The starting design is a 78-residue minibinder that sits against a helical surface of its target, a Rap1a immunity protein domain-containing protein from Alphaproteobacteria. The structures and effects on binding described here are presumably sensible guesses by a structure prediction model, and none has been measured.

Target sequence: MRKTLIFTLAAMGLATVAAADSHMASGYSAKDLLQPCFDADNDARDGIFAEIECEQYMLGFVGALKAAGAMDGICLPEQNVADEVRWSYMRWIHESYTARTKLAAEDAVFGSLKDNFGCSN

Starting design: DKKLEKIFKKFEKLMKKIAKLDINSDEYDEDMDKVGKIAFALAQRAKKVGAVEEIIKRAKKIPNGEKILKINLMRKPN

On the binder's second helix, Tyr28 and Met32 rest against target Tyr97, Asp29 forms a salt bridge with target Lys31, and Asp33 hydrogen-bonds to target Thr98 and the adjacent backbone. On its fourth helix, Lys67, Ile68, Ile71 and Met74 together cover target Phe38, Trp87, Met90, Arg91 and His94. The binder's loops contribute Ile23, Asn64 and Arg75.

All substitutions are in the binder. Each variant is compared with the baseline, the best design so far.

## Positions 64, 67 and 74

What happens with Asn64 to Gly, Lys67 to Val and Met74 to Gln?

Prediction: The variant ranks better and becomes the baseline. Gly64, in a loop, gives up most of its contact with target Phe38. Val67 loses lysine's hydrogen bond to the Phe38 backbone but extends its nonpolar contact to target Trp87 and Met90. Gln74 leaves Trp87 to hydrogen-bond with target Arg91. This comparison cannot divide the credit among them.

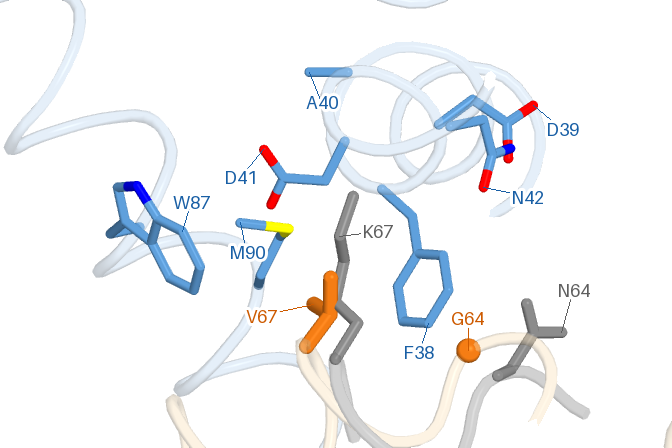
Lys67 to Val and Asn64 to Gly near target Phe38, Trp87 and Met90, with old side chains gray, new ones orange and target residues blue. The close-ups each come from a single predicted structure, whose polar contacts are dashed; a bond that most other predictions lack is treated as absent in the text.

## Positions 33, 67 and 75

How do Asp33 to Glu, Val67 to Met and Arg75 to Gln fare together?

Prediction: They are predicted to weaken binding and are dropped. Met67 adds contact with target Asp41, but Glu33 loses the hydrogen bond to the target's Tyr97 backbone, and Gln75 no longer reaches target Arg91 and Glu95. Removing a positive side chain beside that glutamate may be part of the cost.

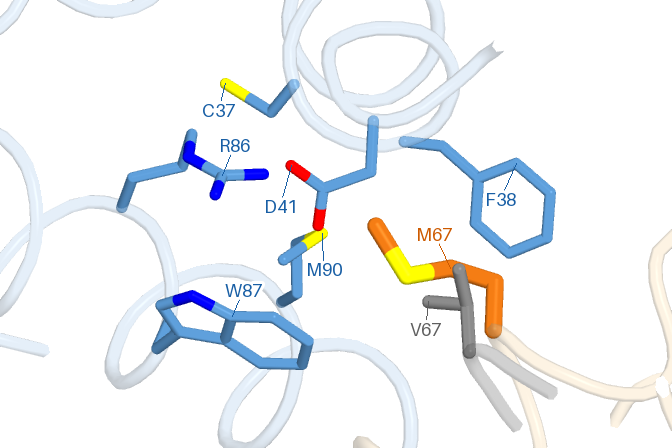
Val67 to Met beside target Phe38, Asp41, Trp87 and Met90.

## Position 68

What does Ile68 to Ala do?

Prediction: It ranks far worse, so isoleucine stays. From the fourth helix, Ile68 lies against the rings of target Phe38 and His94. Alanine's methyl group holds on to neither, probably leaving a gap in a nonpolar part of the interface.

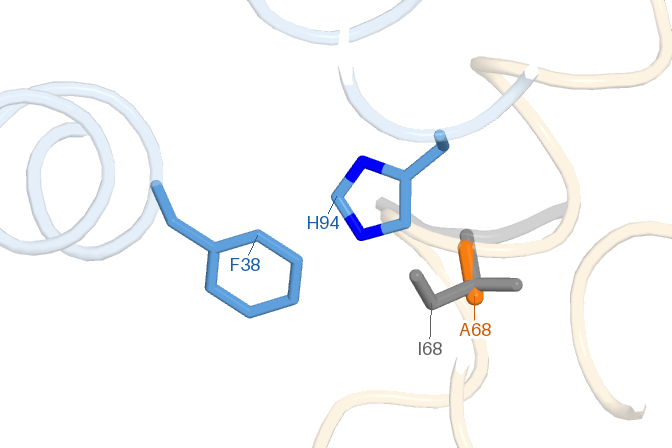
Ile68 to Ala with target Phe38 and His94.

## Position 36

What about Gly36 to Asp, in the second helix?

Prediction: This is predicted to strengthen binding, and it joins the baseline. Glycine makes no lasting contact, whereas aspartate touches target His94 and hydrogen-bonds to it. Binder Met32 also reaches His94, while binder Ile68 now touches only target Phe38. The gain may come from the added contact, or from replacing a flexible glycine inside a helix.

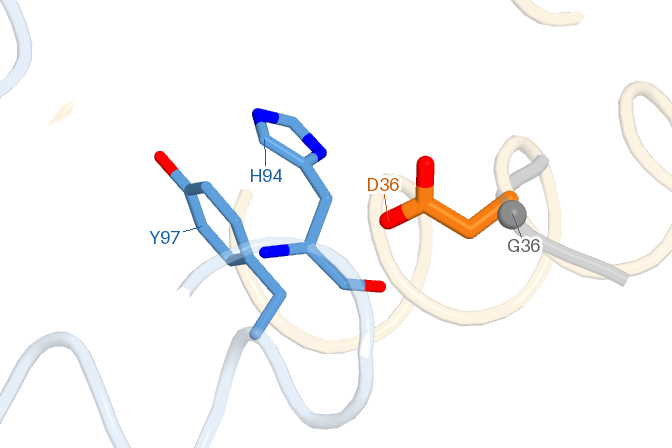
Gly36 to Asp near target His94 and Tyr97.

## Position 29

How does Asp29 to Val compare?

Prediction: The variant ranks worse and is set aside. Valine still touches target Tyr97 and Thr98, but the salt bridge to target Lys31 and a backbone hydrogen bond to Thr98 disappear. With a lysine alongside, this spot appears to suit a negative charge.

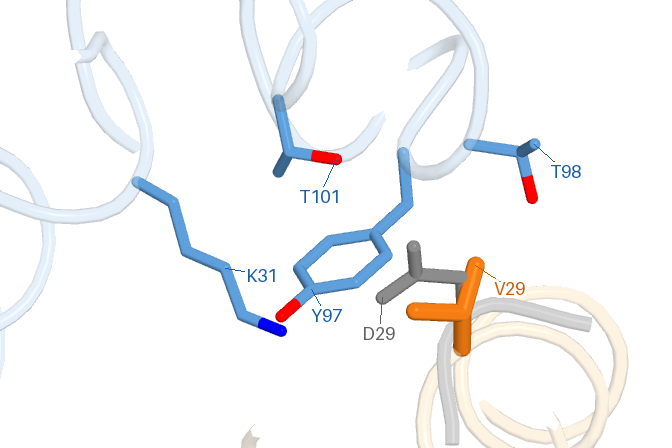
Asp29 to Val among target Lys31, Tyr97 and Thr98.

## Position 33

What does Asp33 to Glu do alone?

Prediction: The ranking is about the same, and aspartate stays. The longer acid keeps hydrogen bonds to target Thr98 while losing its hold on target Tyr97, and binder Tyr28 and Asp29 shed some contacts. This tolerance suggests that the earlier setback involving Glu33 owes more to Met67 or Gln75, though the baseline has since changed.

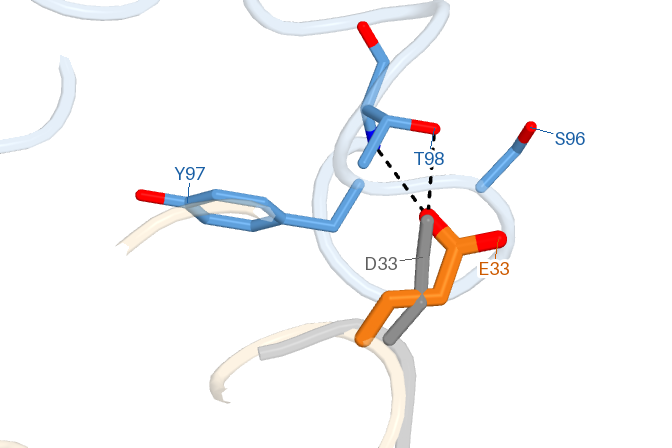
Asp33 to Glu beside target Ser96, Tyr97 and Thr98.

## Positions 29, 74 and 75

What follows from Asp29 to Met, Gln74 to Leu and Arg75 to Asp?

Prediction: Binding is predicted to weaken, so none is kept. Met29 gives up the salt bridge to target Lys31. Leu74 meets target Trp87 and has a backbone hydrogen bond to target Arg91. Asp75 loses target Glu95 and only grazes Arg91, although binder Lys76 takes up a salt bridge with Glu95. The lost charge at 29 is a plausible contributor, given the valine result.

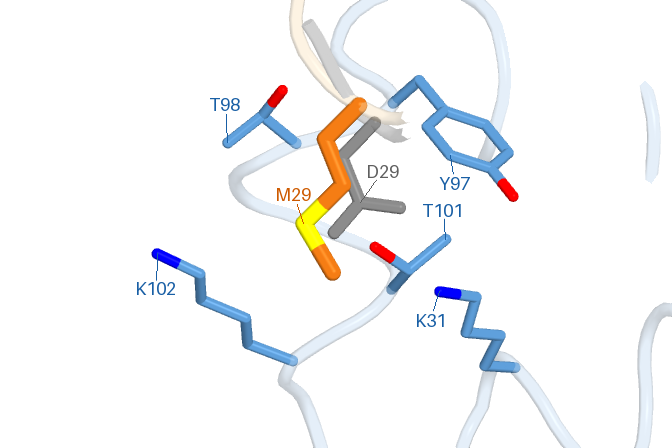
Asp29 to Met near target Lys31, Tyr97 and Thr98.

## Positions 23, 29 and 71

How does the binder respond to Ile23 to Leu, Asp29 to Val and Ile71 to Val?

Prediction: It ranks far worse, and the baseline stands. Leu23 keeps the backbone hydrogen bond to target Lys31, its other contact shifting from target Gln35 to Lys31. Val29 again lacks the salt bridge, and the shorter Val71 falls short of target Arg91. Val29 alone costs less, so one or both of the other substitutions probably add to the loss.

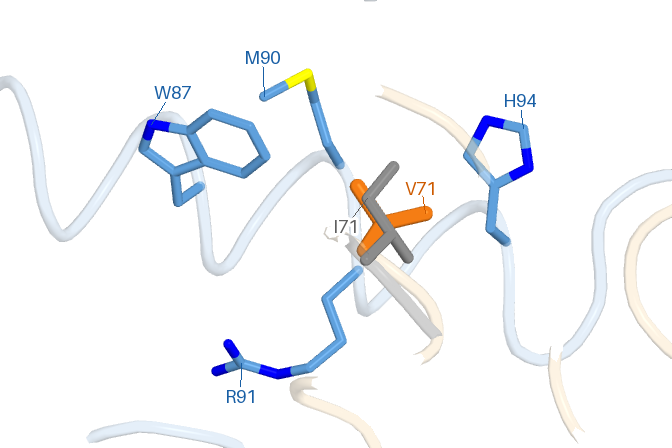
Ile71 to Val against target Trp87, Met90, Arg91 and His94.

## Position 67

What if the starting residue returns, with Val67 to Lys?

Prediction: Little changes in the ranking, and valine is retained. Lysine touches target Phe38 and Trp87 much as valine does. It regains the hydrogen bond to the Phe38 backbone but brings its positive charge near target Arg86, effects that may cancel. Val67 therefore seems unlikely to explain the first variant's gain by itself.

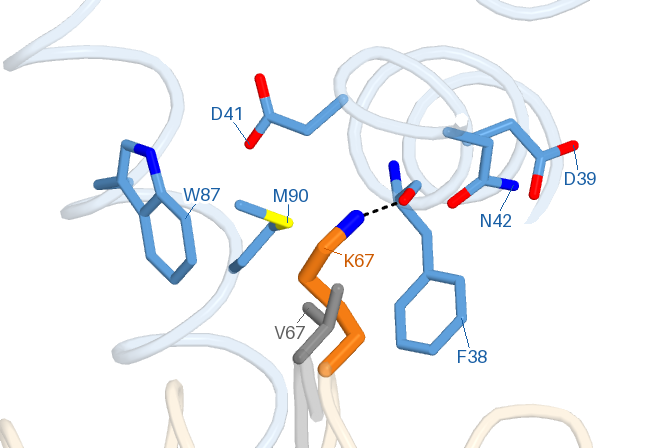
Val67 to Lys near target Phe38, Trp87 and Met90.

## Positions 24, 33 and 36

What comes of Asn24 to Thr, Asp33 to Asn and Asp36 to Asn?

Prediction: The combination ranks worse and is discarded. Thr24, like asparagine, merely brushes target Lys31. Asn36 still hydrogen-bonds to target His94 and adds a bond to its backbone. Asn33 loses the bond to the target's Thr98 backbone, plausibly because an amide accepts hydrogen bonds less well than a carboxylate, but its share of the loss is not isolated.

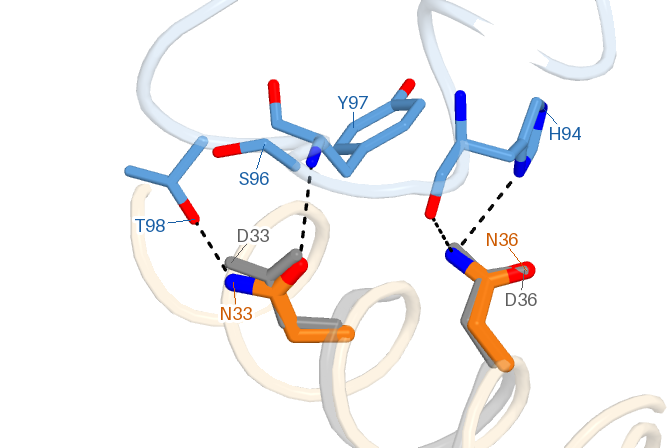
Asp33 to Asn and Asp36 to Asn beside target His94, Tyr97 and Thr98.

## Position 68 again

What is the effect of Ile68 to Tyr?

Prediction: It is predicted to weaken binding greatly, and isoleucine remains. Tyrosine touches target His94 as well as Phe38, yet binder Asp33 loses some of its hold on target Tyr97 and Thr98. The bulky ring may disturb the fit between the proteins. Since alanine also fares badly, this site seems to need a closely matched size and shape.

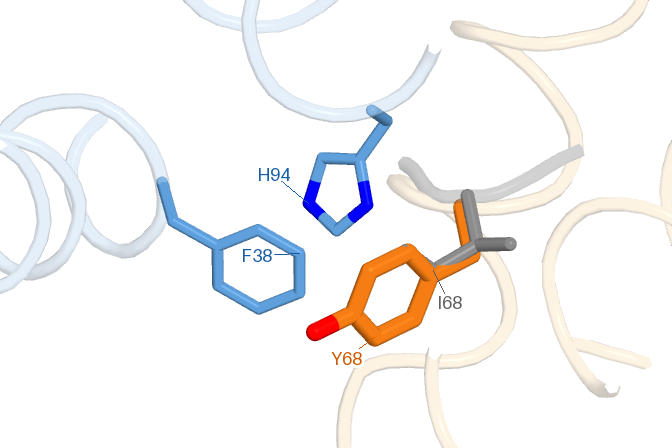
Ile68 to Tyr with target Phe38 and His94.

## Position 36 again

Does Asp36 to Ala make a difference?

Prediction: The two rank about equally, so Asp36 stays. Alanine touches target His94 without hydrogen-bonding to it, while binder Asn72 picks up a bond to that histidine and binder Ile68 regains contact with it. Aspartate's advantage over glycine may thus come mostly from having a side chain here.

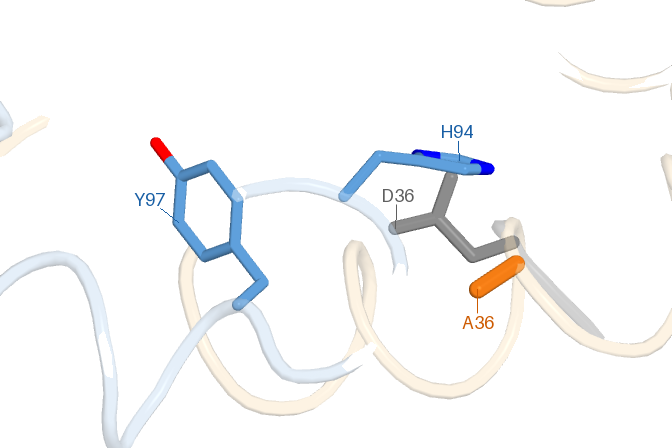
Asp36 to Ala near target His94 and Tyr97.

## Position 70

Where does Lys70 to Leu land?

Prediction: It comes out roughly level with the baseline and is not adopted. Both side chains lean on target Trp87 from the fourth helix. Lysine's hydrocarbon stem presumably serves that ring as well as leucine does.

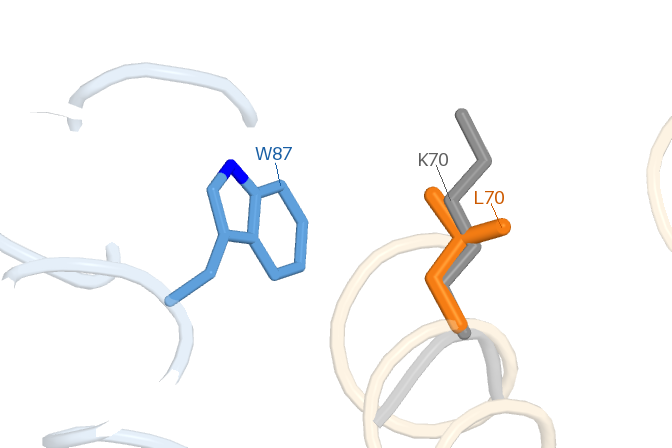
Lys70 to Leu beside target Trp87.

## Position 24

What happens with Asn24 to Ser?

Prediction: The ranking hardly moves, and asparagine stays. Either residue only skims target Lys31 from this loop. Neighbouring binder Ile23 loses contact with target Gln35 at no apparent cost.

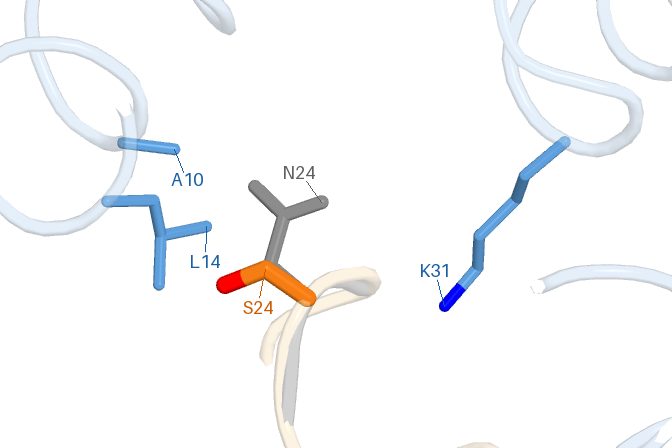
Asn24 to Ser near target Lys31, with the old binder superimposed on the new pose.

## Position 72

How does Asn72 to His fare?

Prediction: The variant ranks better and becomes the baseline. Asn72, on the fourth helix, has no consistent contact with the target, while histidine settles against target His94. Contact between the rings probably outweighs what binder Ile23 and Asp33 give up at target Gln35 and Tyr97.

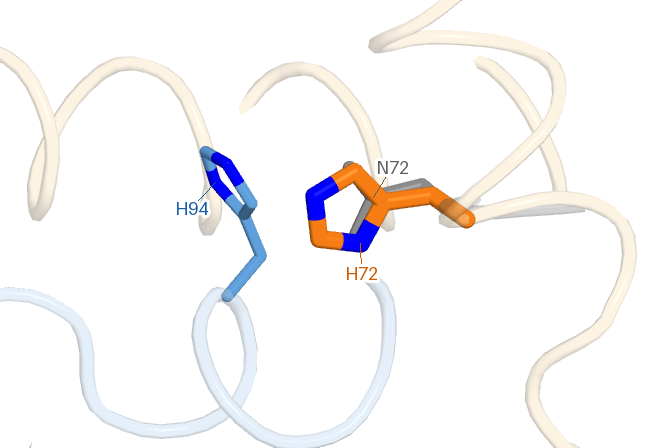
Asn72 to His beside target His94.

## Position 24 again

What about Asn24 to Ala?

Prediction: Binding is predicted to stay about the same, and the baseline is unchanged. Alanine makes the same glancing contact with target Lys31, suggesting that the amide contributes little.

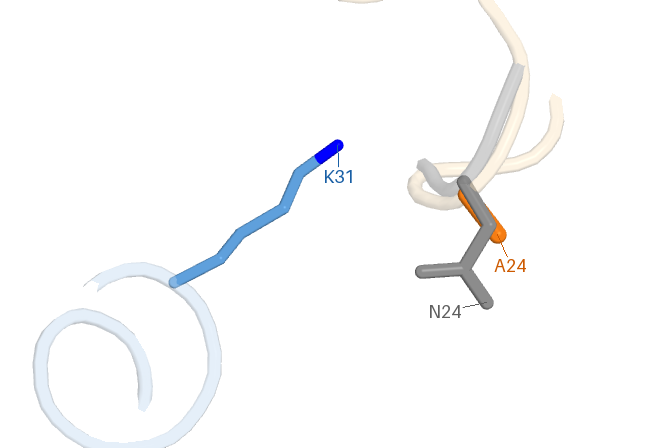
Asn24 to Ala near target Lys31.

## Position 64

What does reverting Gly64 to Asn do?

Prediction: It is predicted to weaken binding, so glycine is kept. In this baseline, Gly64 makes a backbone hydrogen bond to target Asn42, which asparagine exchanges for contact with target Phe38. Glycine's flexibility may let the loop form that bond, and it likely accounts for some of the first variant's gain.

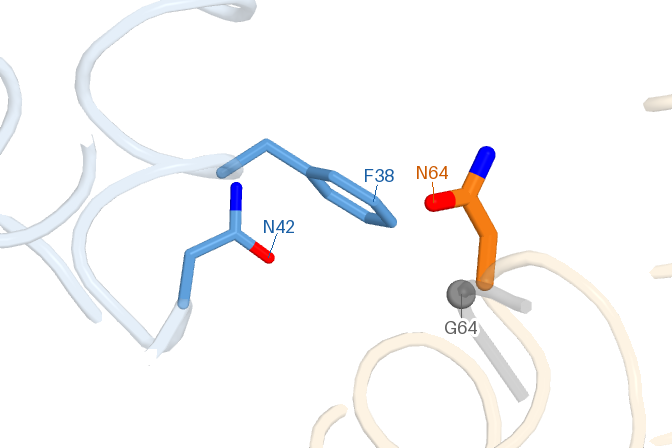
Gly64 to Asn near target Phe38 and Asn42.

## Positions 23, 28 and 32

How do Ile23 to Leu, Tyr28 to Phe and Met32 to Glu compare with the baseline?

Prediction: Together they rank worse and are not carried forward. Leu23 adds contact with target Lys31, Phe28 still meets target Tyr97, and Glu32 keeps methionine's contacts while hydrogen-bonding to target His94. The contacts do not explain the loss, though partly burying a charge at 32 could be costly.

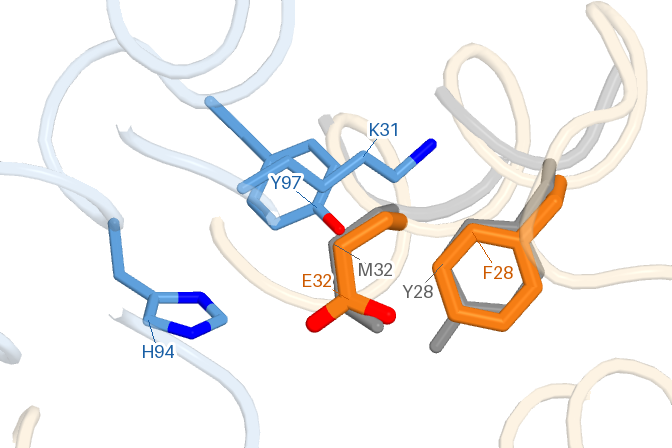
Met32 to Glu and Tyr28 to Phe near target Lys31, His94 and Tyr97.

## Position 24 revisited

And Asn24 to Gln?

Prediction: It ranks about level, and Asn24 remains. Even the longer amide makes only marginal contact with target Lys31, consistent with a position at the edge of the interface.

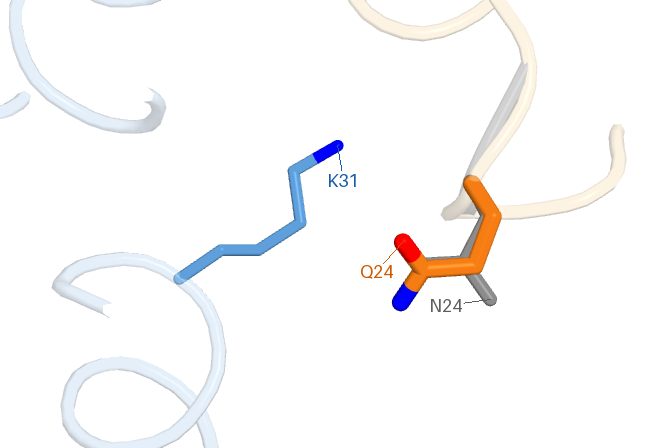
Asn24 to Gln near target Lys31.

## The resulting design

The best design carries Gly36 to Asp, Asn64 to Gly, Lys67 to Val, Asn72 to His and Met74 to Gln. It ranks far better than the start, and its interface is predicted with confidence.

Final design: DKKLEKIFKKFEKLMKKIAKLDINSDEYDEDMDKVDKIAFALAQRAKKVGAVEEIIKRAKKIPGGEVILKIHLQRKPN

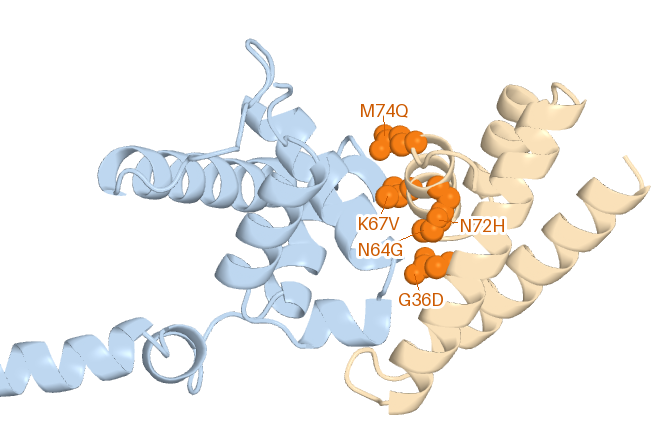
The whole final complex, with the target pale blue, the binder pale orange and side chains that differ from the start as orange spheres.

## What this target wants

The predictions favor a close nonpolar fit along the binder's fourth helix. Isoleucine at 68, against target Phe38, is the clearest preference, with both alanine and tyrosine ranking far worse. Ile71 covers target Trp87, Met90, Arg91 and His94 and seems worth keeping, although it is never changed alone. In the preceding loop, glycine at 64 is favored over asparagine.

Around target His94, the predictions favor histidine at binder position 72 and a small side chain, aspartate or alanine, in place of glycine at 36. On the second helix they favor Asp29 opposite target Lys31, and either acid at 33 beside target Thr98. Binder Tyr28 and Met32 flank target Tyr97, while Gln74 and Arg75 meet target Arg91, but their individual worth is unresolved.

There is latitude at binder position 24, at 67 for valine or lysine, and at 70 for lysine or leucine. The predictions argue against a much smaller or bulkier residue at 68 and a nonpolar one at 29, and more tentatively against removing the charge at 33 or 75 or introducing one at 32.